# A nanobody against cyanate hydratase from Tylenchina

Target, cyanate hydratase: MTREEVTEKIRVGKVRNGLSWVSIAEKIGKSPEWTTAACLGQFPFSKEEAEKLGELFNLTNEDVAWLQVIPYRNVKHTVPEDPTLYRLHE

Starting nanobody, numbered sequentially along the chain: EVQLVESGGGLVQPGGSLRLSCAASGYSIINYDLGWYRQAPGKGREFVAAIFYDGSTYYADSVKGRFTISRDNSKNTVYLQMNSLRAEDTAVYYCAAFDTYGTEEDYWGQGTQVTVSS

Structure prediction before any mutation:
């Protein structure tokens, strides 16, 4: 649910700012195809990628943390206790 | 060769109404998110309203309650109904179509002038 809310902020922000998927992909350093899928909620972002999206779309630190969480496809909606502590690479 | 062509602009008095149309040709808009933007003289382009492929709509605060965006996929057209027009609404209005899935090109119209003046 929370990751879905951040996904929606990106979708709306993209159109509000008149941005192409290609331009977003250039900002985060990924392919347009991967960027589209990830921004639509299919993949987690690295910390660096999520931070760049946060700058581009004026996301909160909590939103940026949610972008790094592996998306839940078939799971009941539960919020991790602390999205920052959920990150596995620290 | 997809084109977006705006129409319906013109001169109108404050408090009046106009309806803008943006017609696509060459491809279906069914998988596109569509937006209206405007640019007043000496200012940057600003967002006005959007309608997504699923029908959801979003508006800039300055137009909320006065403007309504709609789409008719069967006519390949998006509309902007503008009511209670004010002098500050004077601008060139552009429509744009953004491919939802990132597999096709995005398109911008050429603009239509809206002038609100006594």
């Amino acid at each position: 649910m929370t990751r879905e809310e951040v996904t929606e902020k990106i979708r709306v922000g993209k159109v509000r700012n008149g941005l192409s998927w290609v331009s977003i992909a250039e900002k985060i350093g990924k392919s347009p195809e991967w960027t589209t899928a990830a921004c639509l909620g299919q993949f987690p972002f690295s910390k660096e990628e999520a931070e760049k999206l946060g700058e581009l779309f004026n996301l909160t630190n909590e939103d940026v943390a949610w972008l790094q969480v592996i998306p839940y496809r078939n799971v009941k909606h539960t919020v991790p206790e602390d999205p920052t502590l959920y990150r596995l690479h620290e | 060769e997809v084109q977006l062509v705006e129409s319906g602009g013109g001169l109108v008095q404050p408090g009046g109404s106009l309806r803008l149309s943006c017609a696509a040709s060459g491809y279906s808009i069914i998988n596109y998110d569509l937006g209206w933007y405007r640019q007043a003289p000496g200012k940057g382009r600003e967002f006005v309203a959007a309608i997504f492929y699923d029908g959801s709509t979003y508006y800039a605060d300055s137009v909320k309650g006065r403007f309504t965006i709609s789409r008719d996929n069967s006519k390949n057209t998006v509309y902007l109904q503008m009511n209670s027009l004010r002098a500050e609404d004077t601008a060139v209005y552009y429509c744009a179509a953004f491919d939802t899935y990132g597999t096709e090109e995005d398109y911008w119209g050429q603009g239509t002038q809206v002038t609100v003046s006594s």

All structures and binding effects described here were computed, and none was measured.

## Round 1: Positions 58 and 102

The binder received two mutations, tyrosine 58 to serine in CDR2 and glycine 102 to tyrosine in CDR3. Tyr58 had hydrogen-bonded to target Glu8 and rested on Val12, while Gly102 had only grazed target Trp21 and Thr36.

The variant was predicted to bind better and became the reference. Tyr102 lay against target Trp21, Val22, Pro32, Glu33 and Thr36, and binder Tyr101 reached target Leu40. Ser58 and the backbone of binder Tyr59 both hydrogen-bonded to target Arg16. Either the added buried surface or the new bonds could have supplied the gain.

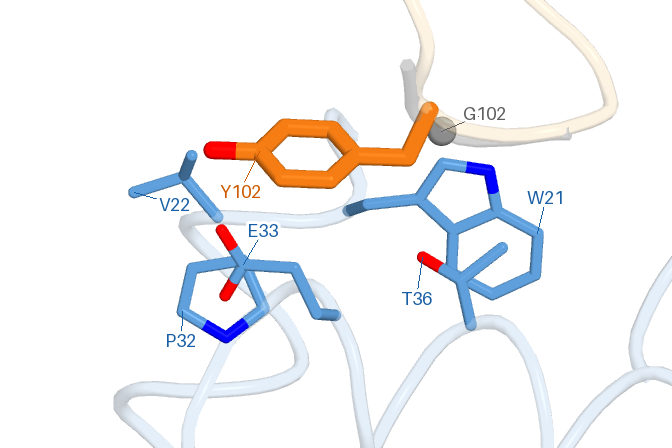
Glycine 102 to tyrosine beside target Trp21, Val22, Pro32, Glu33 and Thr36, with the old binder laid onto the new pose, the old side chain gray, the new one orange and target residues blue. Each close-up shows one of several predicted models, with close polar atoms joined by dashes; the text follows the consensus of the predictions, so the two can differ.

## Round 2: Positions 33 and 52

Aspartate 33 to tyrosine in CDR1 accompanied phenylalanine 52 to tyrosine in CDR2. Asp33 had formed a salt bridge with target Arg11 and touched Val15; Phe52 had covered target Arg11, Val12 and Val15.

Predicted affinity was far lower, and the reference stood. No reliable pose emerged, so any explanation is tentative, but the pair removed a complementary charge and added bulk where both residues met the same target helix.

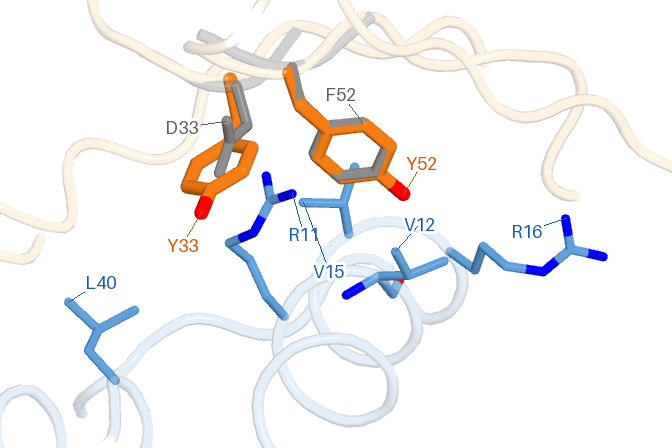
Aspartate 33 to tyrosine and phenylalanine 52 to tyrosine, laid onto the earlier pose near target Arg11, Val12 and Val15.

## Round 3: Positions 54 and 58

Both mutations fell in CDR2: aspartate 54 to serine and serine 58 to leucine. Asp54 had paired with the charge of target Arg11, and Ser58 had hydrogen-bonded to target Arg16.

The variant was inferior by the score and was dropped. Ser54 found no steady partner, Leu58 only brushed target Val12 and Arg16, and binder Tyr59 lost its backbone bond. Weakened polar contacts with both arginines were a plausible cause.

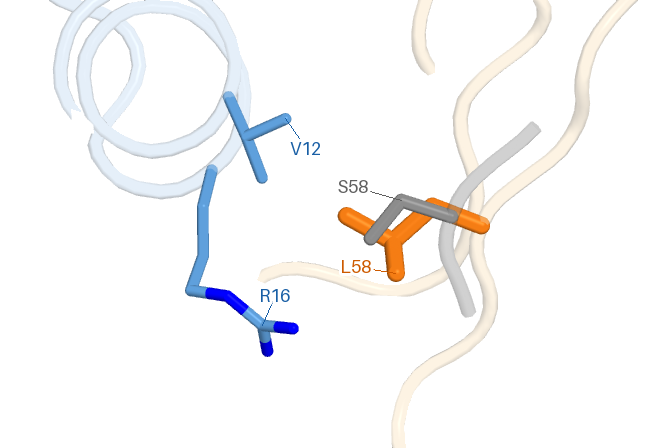
Serine 58 to leucine beside target Val12 and Arg16.

## Round 4: Positions 53 and 102

Tyrosine 53 to serine in CDR2 was combined with tyrosine 102 to glycine. Tyr53 had leaned on target Arg11 and hydrogen-bonded to His77, and Tyr102 had covered the patch around target Trp21 and Pro32.

Predicted affinity was about the same, and the reference was retained. Ser53 made no lasting contact, Gly102 scarcely reached the target, and binder Tyr101 left target Leu40. The contacts did not explain why these losses cost so little.

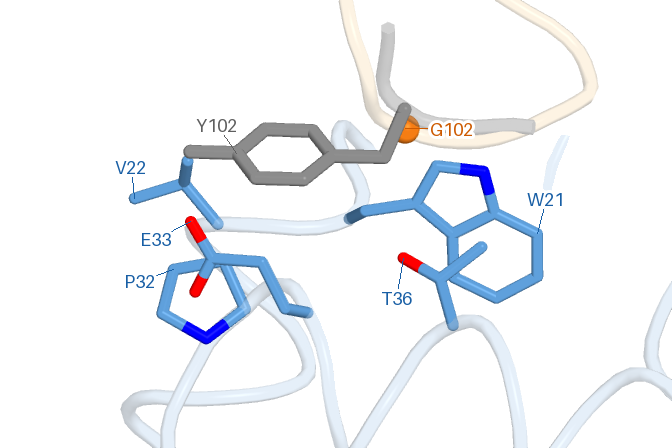
Tyrosine 102 to glycine beside target Trp21, Val22, Pro32, Glu33 and Thr36.

## Round 5: Positions 101 and 102

Neighbors in CDR3 changed together, tyrosine 101 to tryptophan and tyrosine 102 to leucine. The first had rested on target Leu40, the second on the patch from Trp21 to Thr36.

This design was predicted to bind worse and was set aside. Trp101 still met target Leu40, but Leu102 held only Glu33, and binder Tyr37 lost target Gly18. A branched side chain may have fitted the patch less well than a flat ring, although the tryptophan could also have contributed.

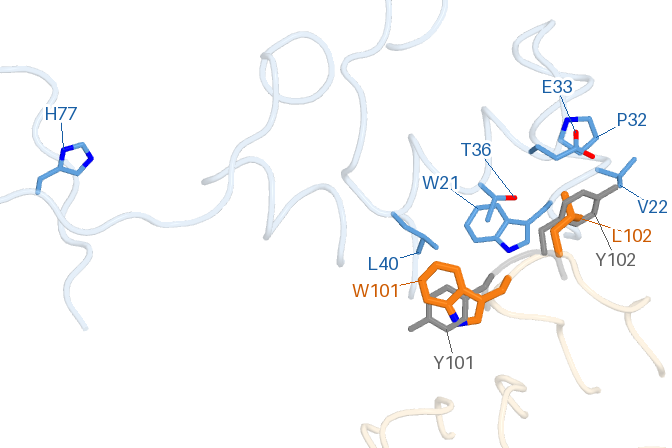
Tyrosine 101 to tryptophan and tyrosine 102 to leucine near target Trp21, Pro32, Glu33 and Leu40.

## Round 6: Position 106

The single mutation was aspartate 106 to asparagine in CDR3, where Asp106 had sat at the fringe of target Ser20 and Trp21.

Predicted affinity was lower, so aspartate stayed. Asn106 hydrogen-bonded to the backbone of target Leu19. Despite other small gains, binder Asp99 lost its backbone bond to target Trp21, Phe98 left target Leu19 and Tyr37 left target Gly18. The new bond apparently came at the expense of the loop's existing fit.

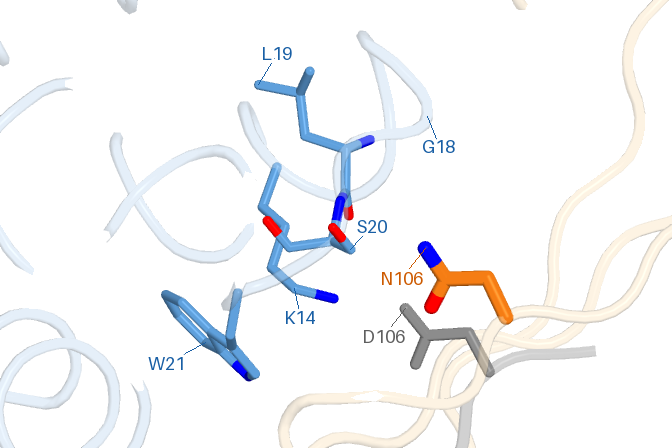
Aspartate 106 to asparagine near target Leu19, Ser20 and Trp21.

## Round 7: Position 56

In CDR2, the mutation was serine 56 to isoleucine. Ser56 had made only glancing contact with target Arg11.

The variant was superior by the score and became the reference. Ile56 lightly touched target Glu8 and Arg11, too small a change to explain the gain clearly. Its hydrocarbon may have sheltered the nonpolar stems of those charged side chains.

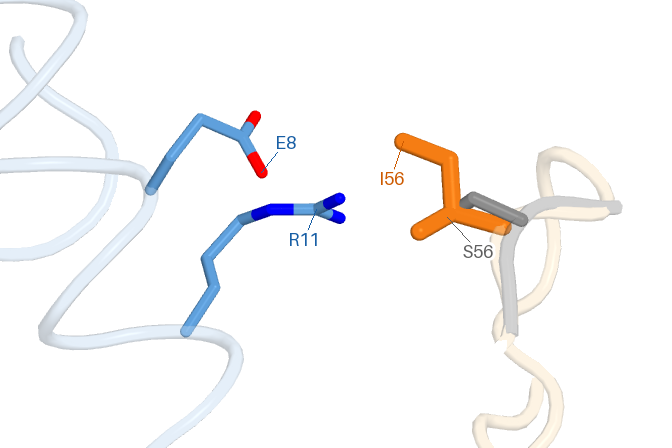
Serine 56 to isoleucine beside target Glu8 and Arg11.

## Round 8: Position 102

Tyrosine 102 to asparagine altered the CDR3 residue that lay across target Trp21, Val22, Pro32, Glu33 and Thr36.

The mutant was predicted to bind far worse and was discarded. Asn102 only skimmed target Trp21; binder Thr103 moved against target Pro32, and Phe98 lost target Leu19. Since glycine had been tolerated in round 4, lost packing seemed an incomplete explanation. A polar amide may also have been poorly accommodated beside this partly hydrophobic surface.

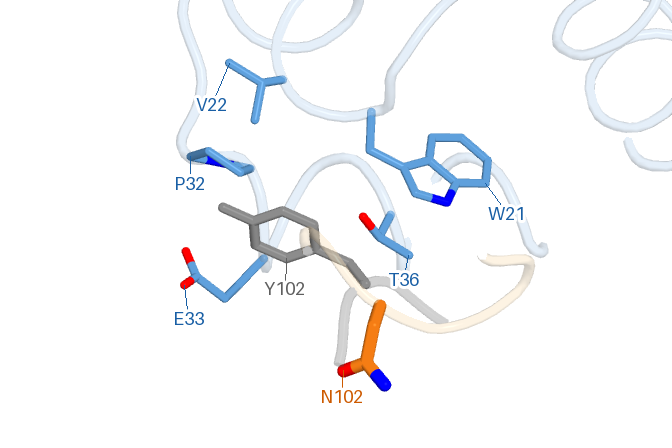
Tyrosine 102 to asparagine beside target Trp21, Val22, Pro32, Glu33 and Thr36.

## Round 9: Position 53

The next mutation was tyrosine 53 to aspartate. In the current reference, Tyr53 had only a faint contact with target Arg11.

The two designs were about level by the score, and tyrosine remained. Asp53 formed a salt bridge with target Arg11, perhaps adding little because binder Asp54 already supplied a negative charge there.

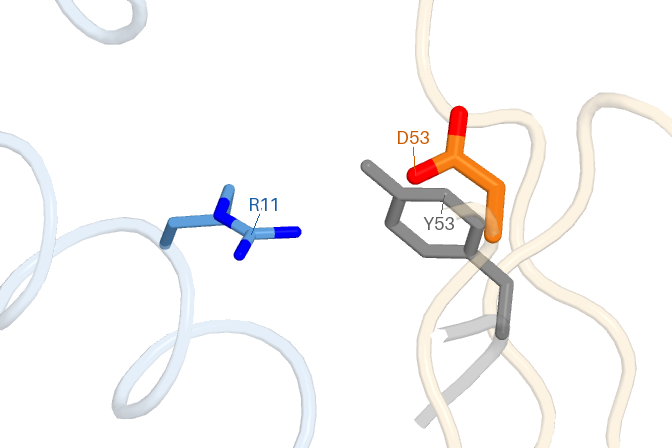
Tyrosine 53 to aspartate beside target Arg11.

## Round 10: Positions 58 and 102

Serine 58 to leucine was paired with tyrosine 102 to glycine. Ser58 had bonded to target Arg16, and Tyr102 had spanned the patch around target Trp21.

Predicted affinity was lower, leaving the reference in place. Leu58 lay against target Val12 and Arg16, but binder Tyr59 again lost its backbone bond. Gly102 made little contact, and binder Tyr101 left target Leu40. Leucine 58 had now appeared in two inferior designs, suggesting without proving that target Arg16 favored a small polar partner.

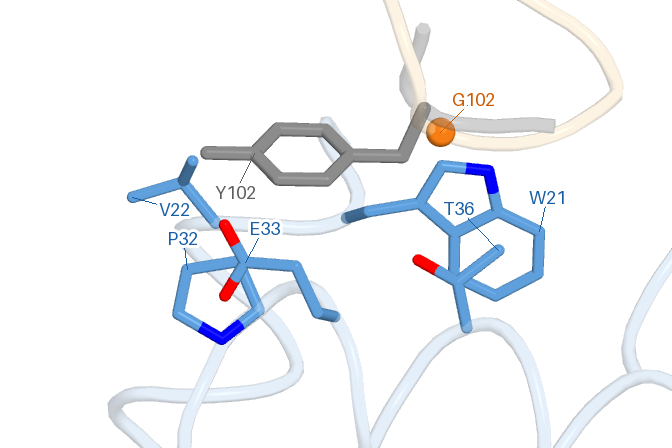
Tyrosine 102 to glycine near target Trp21, Val22, Pro32, Glu33 and Thr36.

## Round 11: Positions 52 and 99

Phenylalanine 52 to tyrosine came with aspartate 99 to phenylalanine in CDR3. Phe52 had rested on target Arg11, Val12 and Val15, while Asp99 had bonded through its backbone to target Trp21.

The variant was far inferior by the score and was not kept. Tyr52 hydrogen-bonded to the backbone of target Val12 but left Arg11. Phe99 preserved its backbone bond, yet binder Tyr102 lost target Trp21 and Val22. Added bulk at either site could have disturbed the fit; tyrosine 52 had also featured in round 2.

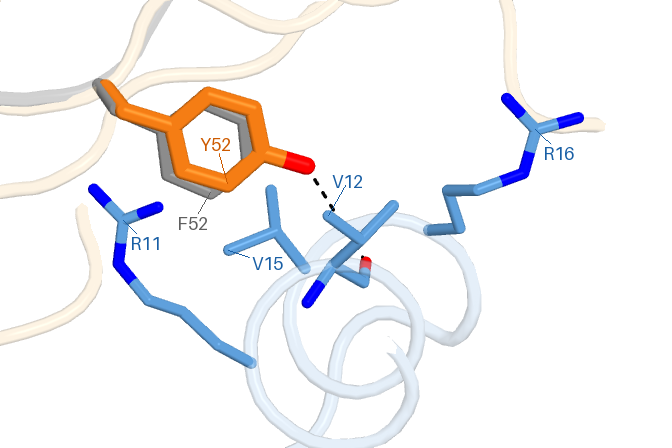
Phenylalanine 52 to tyrosine near target Arg11, Val12 and Val15, with the old binder laid onto the new pose.

## Round 12: Positions 52 and 98

The mutations were phenylalanine 52 to leucine and, in CDR3, phenylalanine 98 to leucine. Phe52 had covered target Arg11, Val12 and Val15, and Phe98 had contacted target Val15, Gly18 and Leu19.

The pair was predicted to bind better and became the reference. Leu52 kept target Arg11 and Val15, and Leu98 kept Val15 and Gly18. Binder Ala50, Ile56 and Trp108 now settled against target Val15, Glu8 and Gly18, respectively. Smaller hydrophobic side chains probably let the surfaces approach more closely, though neither mutation was tested alone.

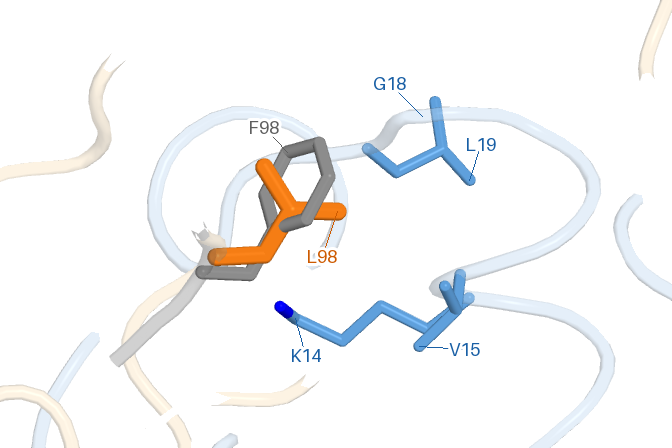
Phenylalanine 98 to leucine near target Val15, Gly18 and Leu19.

## Round 13: Position 59

Tyrosine 59 to phenylalanine removed a hydroxyl from a CDR2 residue whose backbone bonded to target Arg16.

Predicted affinity was essentially unchanged, and tyrosine was retained. Phe59 made the same bond, consistent with an interaction that did not involve the hydroxyl.

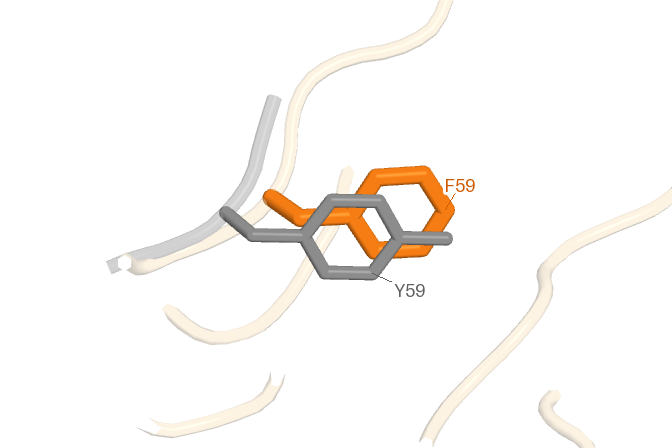
Tyrosine 59 to phenylalanine, with no target residue near enough to draw.

## Round 14: Position 100

Threonine 100 to methionine changed a CDR3 residue that had hydrogen-bonded through its backbone to target Trp21.

The mutant was predicted to bind worse, so threonine stayed. Met100 kept the bond, but binder Leu98 lost target Val15. The contacts offered little further explanation; the branched threonine may have helped to shape the loop.

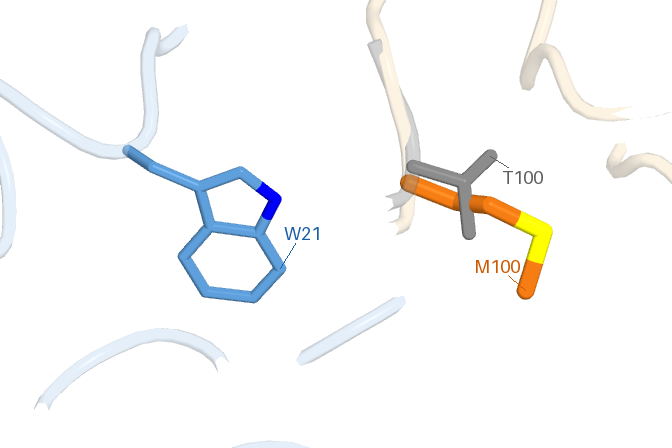
Threonine 100 to methionine beside target Trp21.

## Round 15: Positions 56 and 59

Isoleucine 56 to valine joined tyrosine 59 to phenylalanine. Ile56 had rested on target Glu8, and Tyr59 had supplied the backbone bond to target Arg16.

The variant was comparable by the score, and the reference stood. Val56 lightly brushed target Glu8, Arg11 and Val12, while Phe59 kept its bond. Either branched hydrophobic residue appeared adequate at 56.

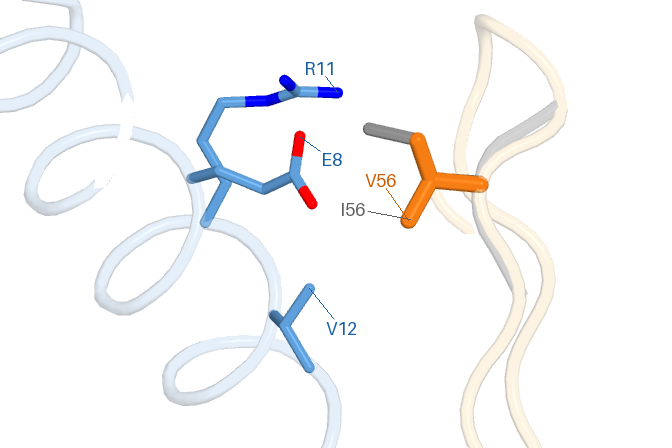
Isoleucine 56 to valine near target Glu8, Arg11 and Val12.

## Round 16: Positions 50 and 101

Alanine 50 to arginine in CDR2 was made with tyrosine 101 to tryptophan. Ala50 had sat against target Val15, and Tyr101 against target Leu40.

Predicted affinity was far lower, and the variant was dropped. It yielded no trustworthy pose. Because Trp101 had been accommodated structurally in round 5, the arginine was the likelier cause, placing a long, charged side chain where a methyl group had met a valine.

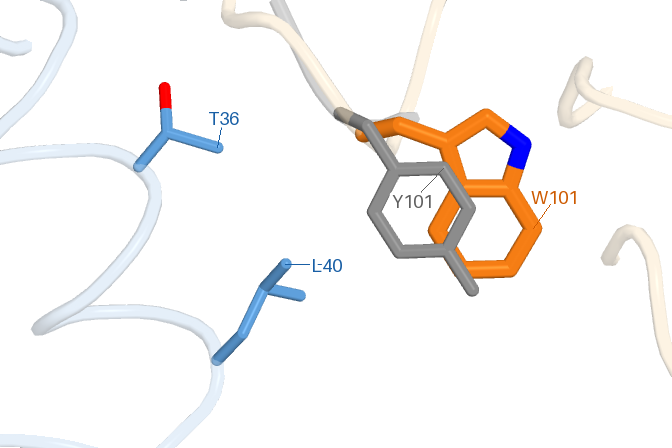
Tyrosine 101 to tryptophan, laid onto the earlier pose near target Thr36 and Leu40.

## Round 17: Positions 52 and 59

Leucine 52 to phenylalanine accompanied tyrosine 59 to arginine. Leu52 had touched target Arg11 and Val15, and the Tyr59 backbone had bonded to target Arg16.

The design was inferior by the score and was set aside. Arg59 kept the backbone bond, and Phe52 met target Val12 and Val15. Binder Ala50 and Ile56 lost the contacts gained in round 12, suggesting that the ring held CDR2 away, although the added positive charge might also have mattered.

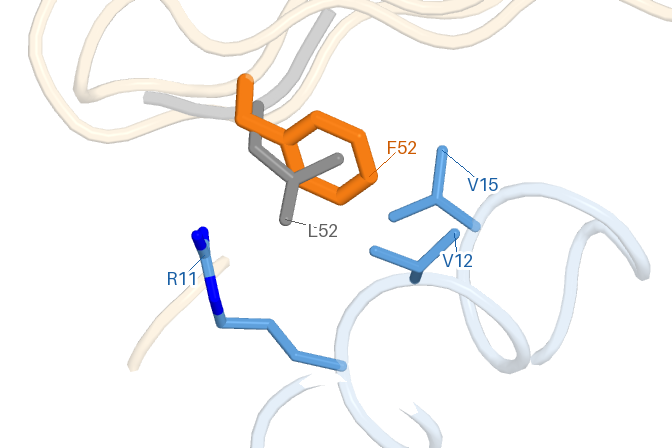
Leucine 52 to phenylalanine beside target Arg11, Val12 and Val15.

## Round 18: Positions 35 and 52

Glycine 35 to methionine in CDR1 was combined with leucine 52 to aspartate. Gly35 had scarcely reached target Val15, whereas Leu52 had lain against Arg11 and Val15.

The variant was predicted to bind worse and was not adopted. The pose shifted, with Met35 still only grazing target Val15. Binder Asp52 formed a salt bridge with target Arg11, and Asp33 another with target Lys14, but framework Tyr37 lost its bond to the target Val15 backbone and its contact with Gly18. The charge pairs apparently did not repay the disturbed fit.

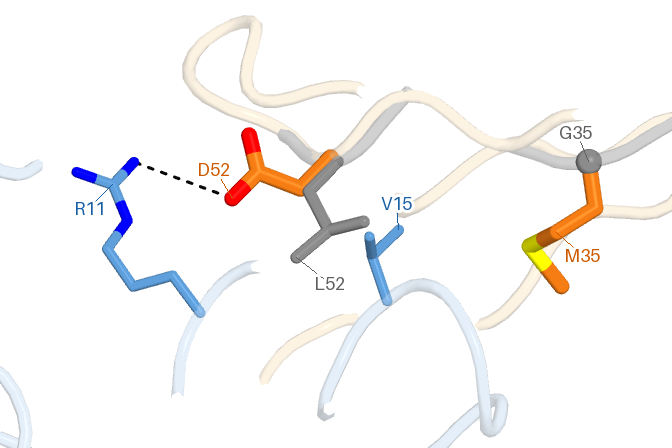
Glycine 35 to methionine and leucine 52 to aspartate near target Arg11 and Val15, with the old binder laid onto the new pose.

## Round 19: Position 102

Tyrosine 102 to methionine replaced the ring that lay on target Trp21, Val22, Pro32, Glu33 and Thr36.

Predicted affinity was lower, and the reference held. Met102 retained all those partners except Val22, and the backbone of binder Asp99 gained a bond to target Lys14. A flexible chain may have paid more to become ordered on the patch than a rigid ring did.

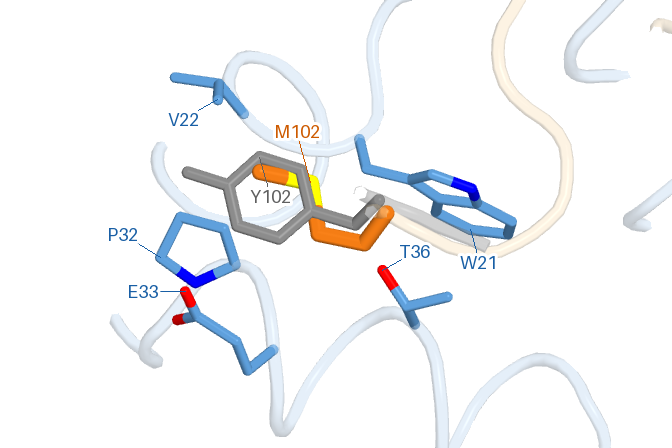
Tyrosine 102 to methionine beside target Trp21, Val22, Pro32, Glu33 and Thr36.

## The resulting design and the target's preferences

The best design was the reference from round 12: EVQLVESGGGLVQPGGSLRLSCAASGYSIINYDLGWYRQAPGKGREFVAAILYDGITSYADSVKGRFTISRDNSKNTVYLQMNSLRAEDTAVYYCAALDTYYTEEDYWGQGTQVTVSS

It carried Leu52, Ile56, Ser58, Leu98 and Tyr102, had a confidently modelled interface, and was predicted to bind far better than the starting nanobody.

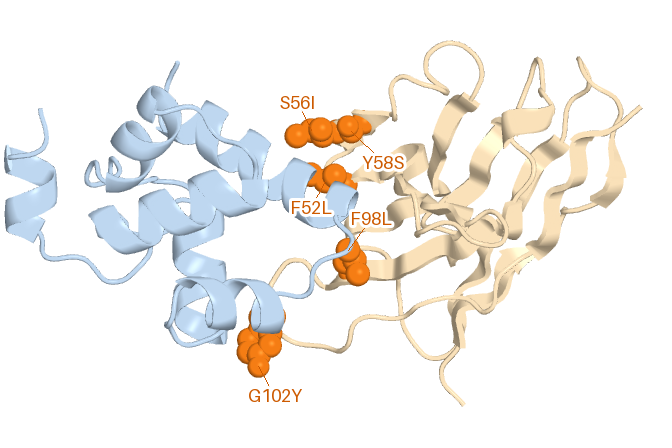
The whole complex, with the target pale blue, the binder pale orange and side chains that differ from the start as orange spheres.

Around target Val15 and Gly18, the predictions favored compact hydrophobic residues: binder Ala50, Leu52 and Leu98, supported by framework Tyr37 and Trp108. Along the same target helix, they favored binder Asp54 opposite Arg11, isoleucine or valine at 56 near Glu8, and Ser58 at Arg16, which also met binder Phe47 and the backbone of position 59.

In CDR3, the best design kept the backbone bonds from Asp99 and Thr100 to target Trp21, with Tyr101 on target Leu40. Tyrosine at 102 suited the patch around target Trp21 and Pro32 better than asparagine or methionine, although one glycine variant held level. Binder positions 53 and 59 tolerated some variation.

The predictions argued against methionine at binder position 100 and asparagine at 106. Less certainly, since these mutations came in pairs, they disfavored arginine at 50, rings or charge at 52, and leucine at 58. An extra hydrogen bond or salt bridge offered no predicted benefit when it disturbed the close fit already in place.